Fitting a minibinder to an archaeal lipoate–protein ligase

This site poses a problem of mixed chemistry. Its strands and loops set greasy side chains among acids, lysines and exposed backbone, so a binder must cover nonpolar surface without stranding polar groups. The target is an archaeal lipoate–protein ligase, possibly just one domain of it, and the binder is a helical protein of 83 residues.

Target: MHTQAMEKVEGGKLLVIKVDFGDKIEKVDITGDFFAHPEESIKEIEKRLAGIKKDFDEKEIAEELQKVIAEKGYQLIGLDAAAIARVLKKAVDQK

Starting binder: SREKKLEIAKKAVKEMSKADKSKRNYYKLFLELYEEMLKQDSEEKFIDLLEDMIGSMERFAERFEDEEIGKKIKEMVDELKNQ

The two are predicted to dock like this:
């Protein structure tokens, strides 16, 4: 399956998540009105999401991402772990 | 006019294509919005996308106000608002 979800978050900022998945997530592409530092941070988050089951628990994934962001010291402005997990769940739940 | 707005949006995408990797997310966003604007027959949907693009361009320009690319994007925002 190849799907996407788009959400306007706080301040009218767009978040777009594109996902390729079968029983598991294969590829995630996160784009949006946000800043991320270091520049590889978003790619590392995308890689971390690959391999999880498509029926993942949203809260659990948000908590795991928050731990990664904190542990690696990623600086995200206009994007957070909760928004990523929420929009990713929305994308995989589309028919 | 629609054509003039699309011309300015295209210029913004071209400038962003030259930007360093730290701005790649905004390049991808501007490109997606521009491509969606090209597809619209509906004036209402076109204006909605244009407002999204202007807002994103404004936030980019503010974040990078001390860089040449940020100043160029700000000029294009001003042009879009004057159309």
């Amino acid at each position: 399956m190849h799907t996407q979800a788009m959400e306007k978050v706080e301040g009218g900022k767009l978040l777009v998540i594109k996902v390729d998945f079968g029983d598991k997530i294969e590829k995630v592409d996160i784009t949006g009105d946000f800043f991320a530092h270091p520049e590889e941070s978003i790619k590392e988050i995308e890689k971390r999401l690959a391999g999880i089951k498509k029926d993942f628990d949203e809260k659990e994934i948000a908590e795991e991402l928050q731990k990664v962001i904190a542990e690696k010291g990623y600086q995200l402005i206009g994007l957070d772990a909760a928004a990523i997990a929420r929009v990713l769940k929305k994308a995989v739940d589309q028919k | 006019s629609r054509e003039k707005k699309l011309e300015i949006a295209k210029k913004a995408v071209k400038e962003m294509s030259k930007a360093d990797k730290s701005k790649r997310n905004y390049y991808k966003l501007f490109l997606e919005l521009y491509e969606e604007m090209l597809k619209q027959d509906s004036e209402e949907k076109f204006i909605d996308l244009l407002e999204d693009m202007i807002g994103s361009m404004e936030r980019f320009a503010e974040r990078f106000e001390d860089e040449e690319i940020g100043k160029k994007i700000k000029e294009m925002v001003d042009e879009l608002k004057n159309q």

All structures and binding effects here come from computation, not measurement. Each mutant is built on the best design so far and compared with it.

Problem: Can the F60H mutant out-bind the starting design?

Solution: No, it is predicted to fall short. Binder Phe60, on helix 3, only grazes target Phe35, and the mutant has no reliable docked structure. A more polar ring may weaken the binder's own packing.

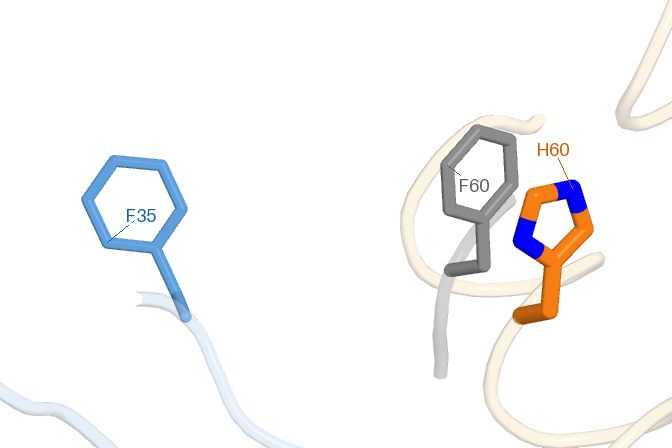
F60H near target Phe35, with the old side chain gray, the new one orange and target residues blue. Dashes in these pictures mark polar contacts in a single prediction; a bond that most other predictions lack is treated as absent in the text.

Problem: Say we engineer D52E into the binder. Gain, loss, or no real change?

Solution: A predicted loss. Asp52 on helix 3 forms a salt bridge with target Lys8. Glutamate keeps the charge but leaves the docking uncertain, so side-chain length may matter too.

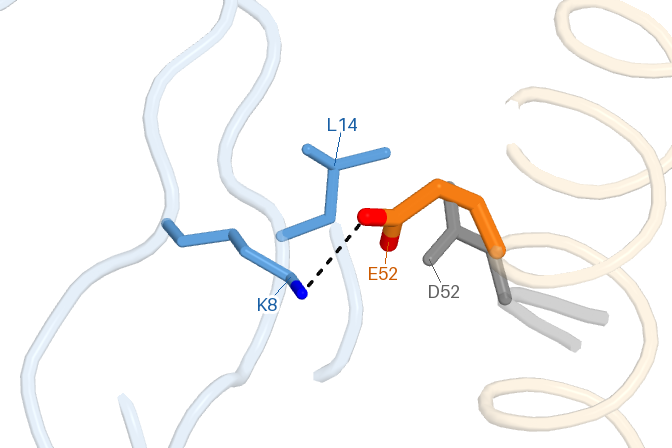
D52E with target Lys8 and Leu14.

Problem: What is the verdict on E36F: a help, a hindrance, or neither?

Solution: A major hindrance, by prediction. Glu36 on helix 2 has no lasting target contact, so no broken interaction explains why the mutant cannot be placed reliably. Perhaps the rigid ring is too bulky.

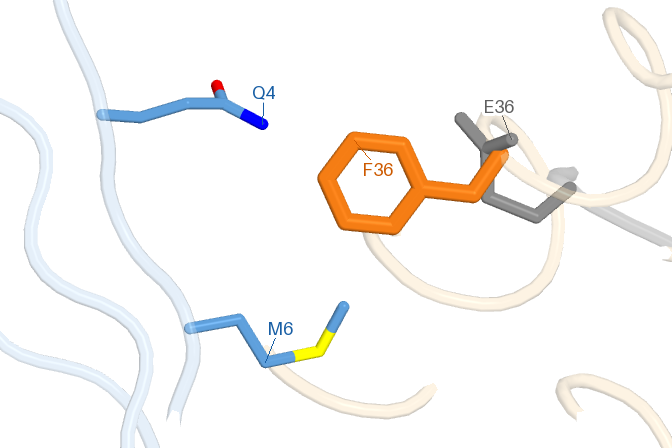
E36F with target Gln4 and Met6.

Problem: Is Y26H an upgrade?

Solution: Yes, a large predicted upgrade, and we carry it forward. Tyr26 on helix 2 hydrogen-bonds to target Asp33 and rests against Asp33, Phe34 and Phe35. His26 keeps only the Phe35 contact. Fewer contacts do not explain a gain, though the smaller ring may sit more comfortably against this loop.

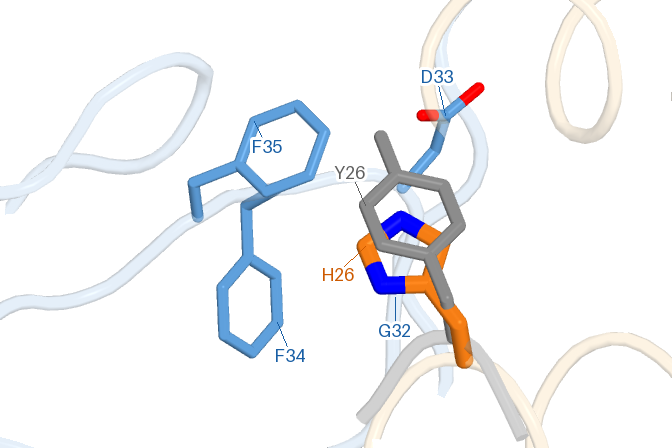
Y26H with target Gly32, Asp33, Phe34 and Phe35.

Problem: Is binding impaired by G55P?

Solution: Yes, it is predicted to be badly impaired. Gly55 just brushes target Asp33, and the mutant finds no convincing pose. Proline lacks the backbone hydrogen that a helix needs, so it probably distorts helix 3.

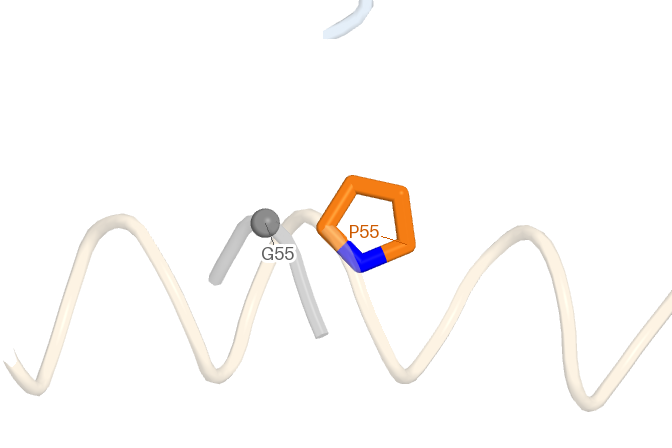
G55P, with no target residue near enough to draw.

Problem: Can L29A/E32R/L33I/R59L out-bind the best design so far?

Solution: No, its predicted binding falls far short. Binder Leu29 lies against target Gly32 and Asp33, and Leu33 against target Leu14. Binder Glu32 and Arg59 form salt bridges with target Lys18 and Asp33, respectively. The mutant disturbs packing and charge pairing together and has no dependable pose, so blame cannot be assigned.

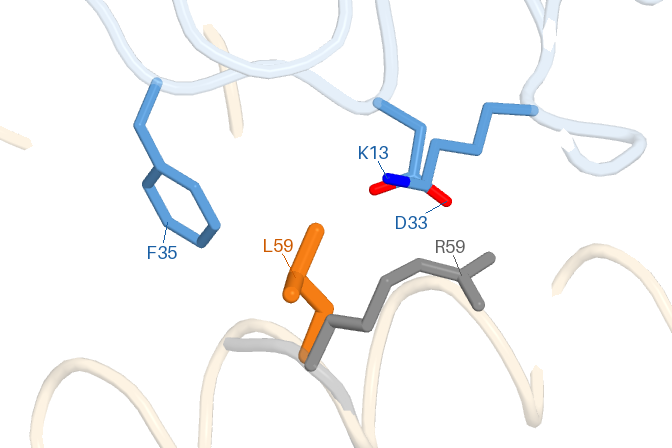
R59L laid onto the earlier design's pose, with target Lys13, Asp33 and Phe35.

Problem: Suppose we introduce K21R/E32R/D52M/F64L. Gain, loss, or no real change?

Solution: A large predicted loss. Binder Arg21, in a loop, gains a salt bridge to target Glu39, and Phe60 now packs against target Phe35. But Arg32 puts a positive charge beside target Lys18, Met52 trades the Lys8 salt bridge for packing on Lys8 and Leu14, and Leu64 loses Phe35. Binder Lys28 also drops its hydrogen bond to target Thr31. Together, these costs seem to outweigh the gains.

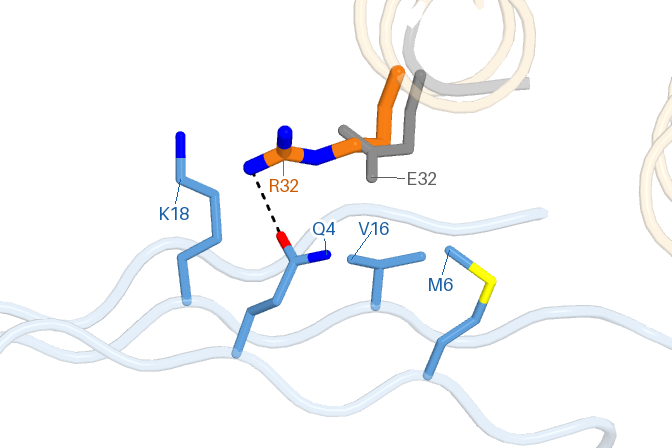
E32R with target Gln4, Met6, Val16 and Lys18.

Problem: Does E32F/S56R/R59V/R63I help, hinder, or do neither?

Solution: It hinders greatly in the prediction. Binder Ser56 and Arg59 both make polar bonds to target Asp33, Arg63 leans on target Phe35, and Glu32 pairs with target Lys18. With all four replaced, the pose is uncertain. Upsetting the partners of Asp33 is one plausible cause.

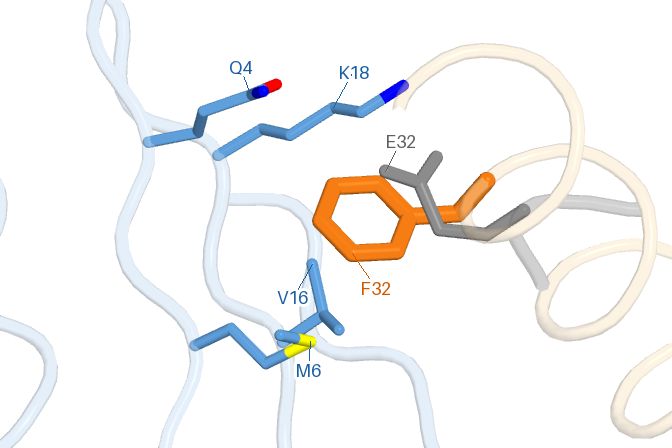
E32F with target Gln4, Met6, Val16 and Lys18.

Problem: Is F64K an upgrade?

Solution: No, a steep predicted downgrade. Phe64 on helix 3 packs against target Phe35, whereas the lysine mutant has no trustworthy placement. A charged, flexible chain is probably a poor substitute for ring-to-ring packing.

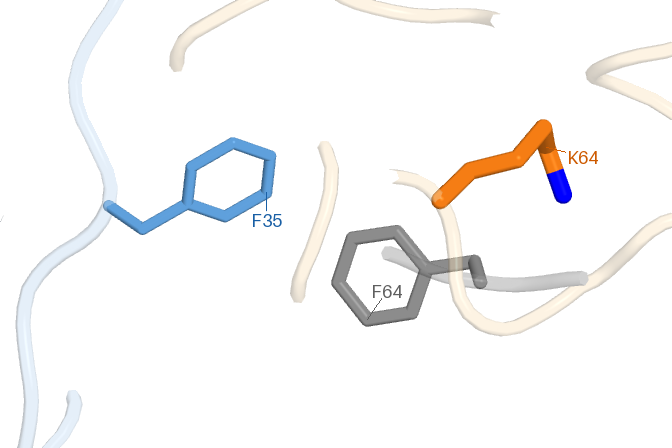
F64K with target Phe35.

Problem: Is binding impaired by S22Y/K28E/D48M/R63E?

Solution: Yes, severely, according to the prediction. Binder Ser22 has a backbone hydrogen bond with target Glu39, Lys28 engages target Asp29 and Thr31, Asp48 skims Lys8, and Arg63 touches Phe35. No clear pose emerges for the mutant. Putting Glu28 opposite Asp29 could turn attraction into repulsion, but that change is not isolated.

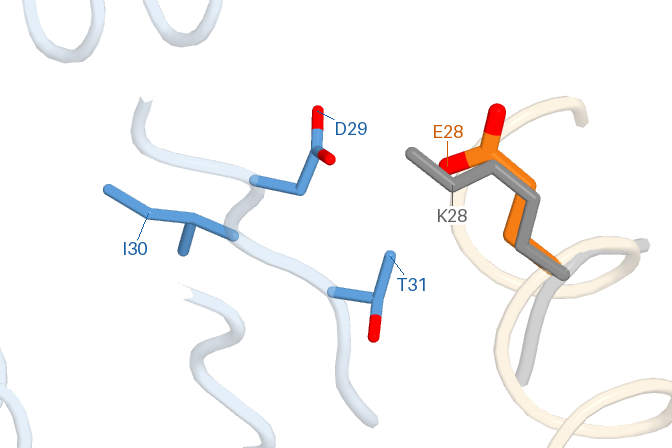
K28E with target Asp29, Ile30 and Thr31.

Problem: Can D48N out-bind the best design so far?

Solution: No, the prediction is a tie, so Asp48 stays. This helix 3 residue hardly reaches target Lys8, and asparagine makes no steady contact. Its charge appears to contribute little.

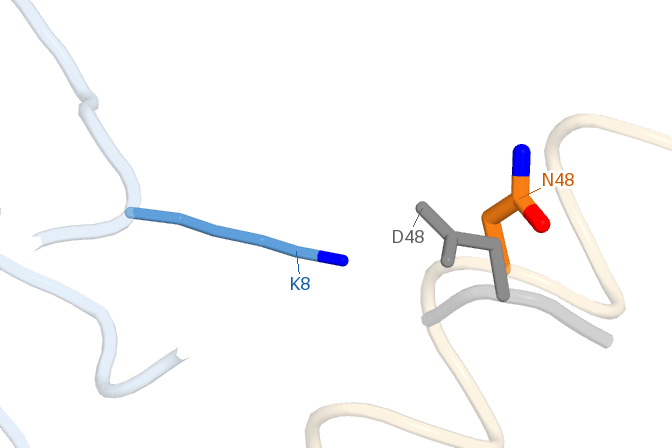
D48N with target Lys8.

Problem: Say we make E32I. Gain, loss, or no real change?

Solution: A large predicted gain, and it joins Y26H. Binder Glu32 gives up its salt bridge with target Lys18, and Ile32 packs against target Val16 and Thr31. Exposed salt bridges compete with water, so covering this strand surface with a compact hydrophobe may be worth more. The gain comes even though binder Ser56 loses its hydrogen bond to target Asp33.

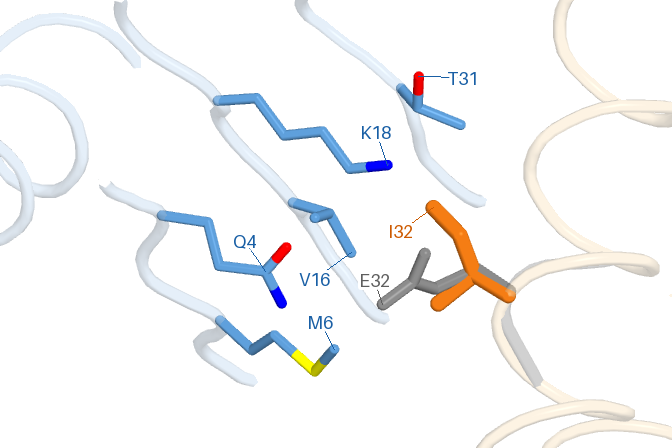
E32I with target Gln4, Met6, Val16, Lys18 and Thr31.

Problem: What is the verdict on N25Y/K28R/L29N/E36S?

Solution: A serious predicted hindrance. On helix 2, Asn25 hydrogen-bonds to the target backbone at Gly32 and Phe34, and Lys28 holds Asp29 and Thr31. Leu29 now covers target Leu14 as well as Gly32 and Asp33, while Glu36 touches Met6. The mutant's docking is unresolved, perhaps because it replaces a backbone anchor and makes a greasy contact polar.

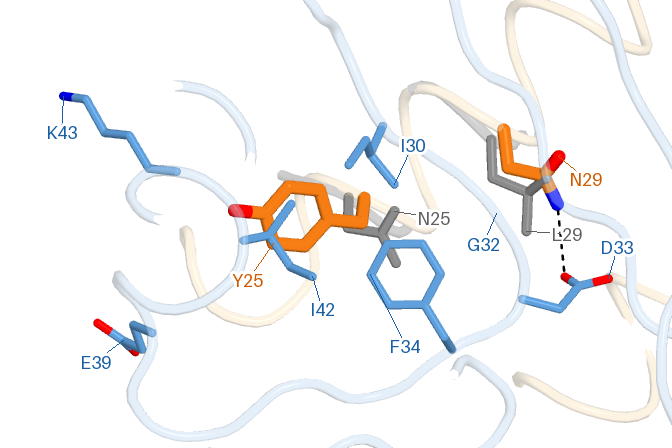
N25Y and L29N with target Ile30, Gly32, Asp33, Phe34, Glu39, Ile42 and Lys43.

Problem: Is N25K/K28Q/L33M/R63E an upgrade?

Solution: No, a large predicted downgrade, with no credible pose. Lysine lacks the amide of Asn25, which can both donate and accept backbone hydrogen bonds, and Gln28 cannot form a salt bridge with target Asp29. The residues packing on target Leu14 and Phe35 change too, so the cause may be shared.

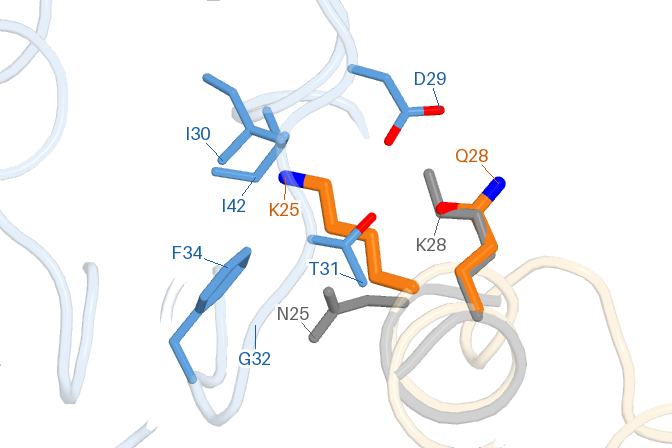
N25K and K28Q laid onto the earlier design's pose, with target residues including Asp29, Thr31, Gly32 and Phe34.

Problem: Is binding impaired by K21R/L29T/S56R/R63I?

Solution: Yes, heavily in the model, which cannot settle on a pose. Binder Lys21 is only a glancing neighbor of target Glu39, but Leu29 and Ser56 both press on target Asp33, and Arg63 on Phe35. Thr29 may cover too little while Arg56 crowds the loop, though neither is tested alone.

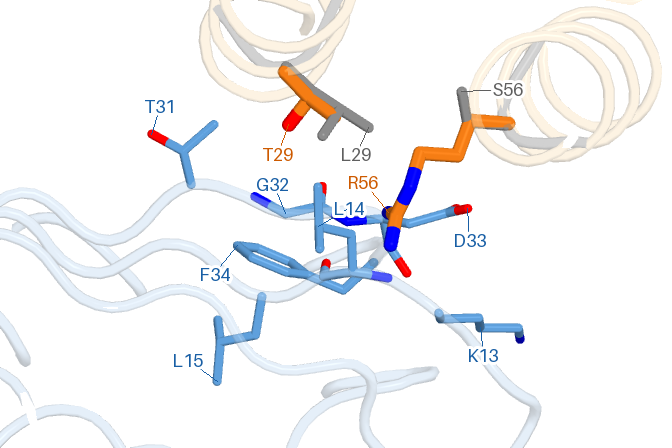
L29T and S56R laid onto the earlier design's pose, with target residues including Leu14, Gly32 and Asp33.

Problem: Can K28T out-bind the best design so far?

Solution: No, it is expected to fall short. Thr28 still packs against target Thr31 but loses both the hydrogen bond to it and the salt bridge to Asp29. Binder Leu29 also slips off target Leu14, while Ser56 trades packing on Asp33 for a hydrogen bond. Lysine's reach and charge both seem useful.

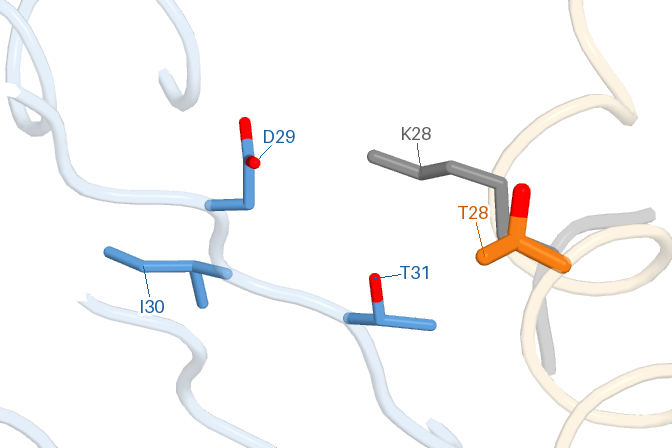
K28T with target Asp29, Ile30 and Thr31.

Problem: Say we engineer in E36M/R63Y/E65K/M76K. Gain, loss, or no real change?

Solution: A predicted gain, and we keep all four. Like Glu36, binder Met36 packs against target Met6, but without a charge. Tyr63 retains Phe35 and adds packing and a hydrogen bond with target His37. Binder Ser56 swaps packing on target Asp33 for a hydrogen bond. Positions 65, in a loop, and 76, on helix 4, have no stable target contact before or after. Tyr63 is an appealing explanation, but the credit belongs to the group.

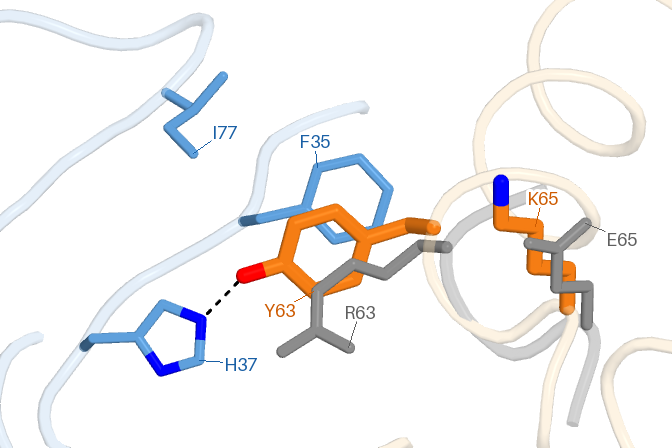
R63Y and E65K with target Phe35, His37 and Ile77.

The best design overall carries Y26H/E32I/E36M/R63Y/E65K/M76K. It is predicted to bind far better than the start, with a confidently modelled interface.

Final binder: SREKKLEIAKKAVKEMSKADKSKRNHYKLFLILYEMMLKQDSEEKFIDLLEDMIGSMERFAEYFKDEEIGKKIKEKVDELKNQ

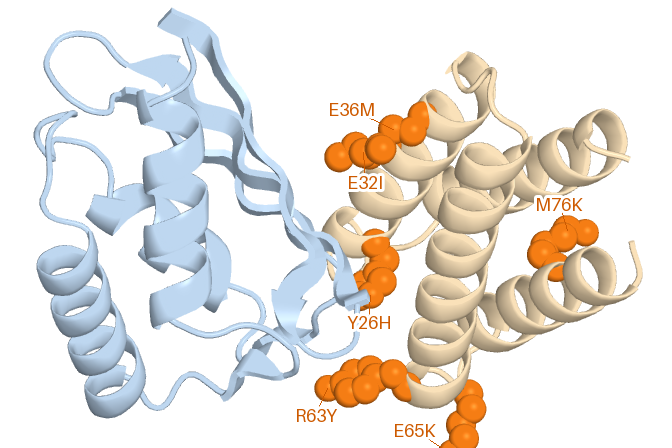
The final complex, with the target pale blue, the binder pale orange and side chains that differ from the start as orange spheres.

The predictions favor an interface carried by binder helices 2 and 3. Against the target's strands they favor nonpolar side chains: Leu29 and Leu33 on Leu14, a compact Ile32 on Val16, and a flexible Met36 on Met6. Around target Phe35 they favor the rings of His26, Tyr63 and Phe64, with Tyr63 also reaching His37. The clearest individual gains come from histidine at 26 and isoleucine at 32.

The favored polar contacts are Lys28 with target Asp29, Asp52 with Lys8, Asn25 with the backbone of Gly32 and Phe34, and Ser56 and Arg59 with Asp33. The first two have support from single mutations, while the others are changed only in groups.

The predictions argue against proline within helix 3, phenylalanine at 36, histidine at 60, lysine at 64, threonine at 28 and even the modest lengthening of Asp52 to glutamate.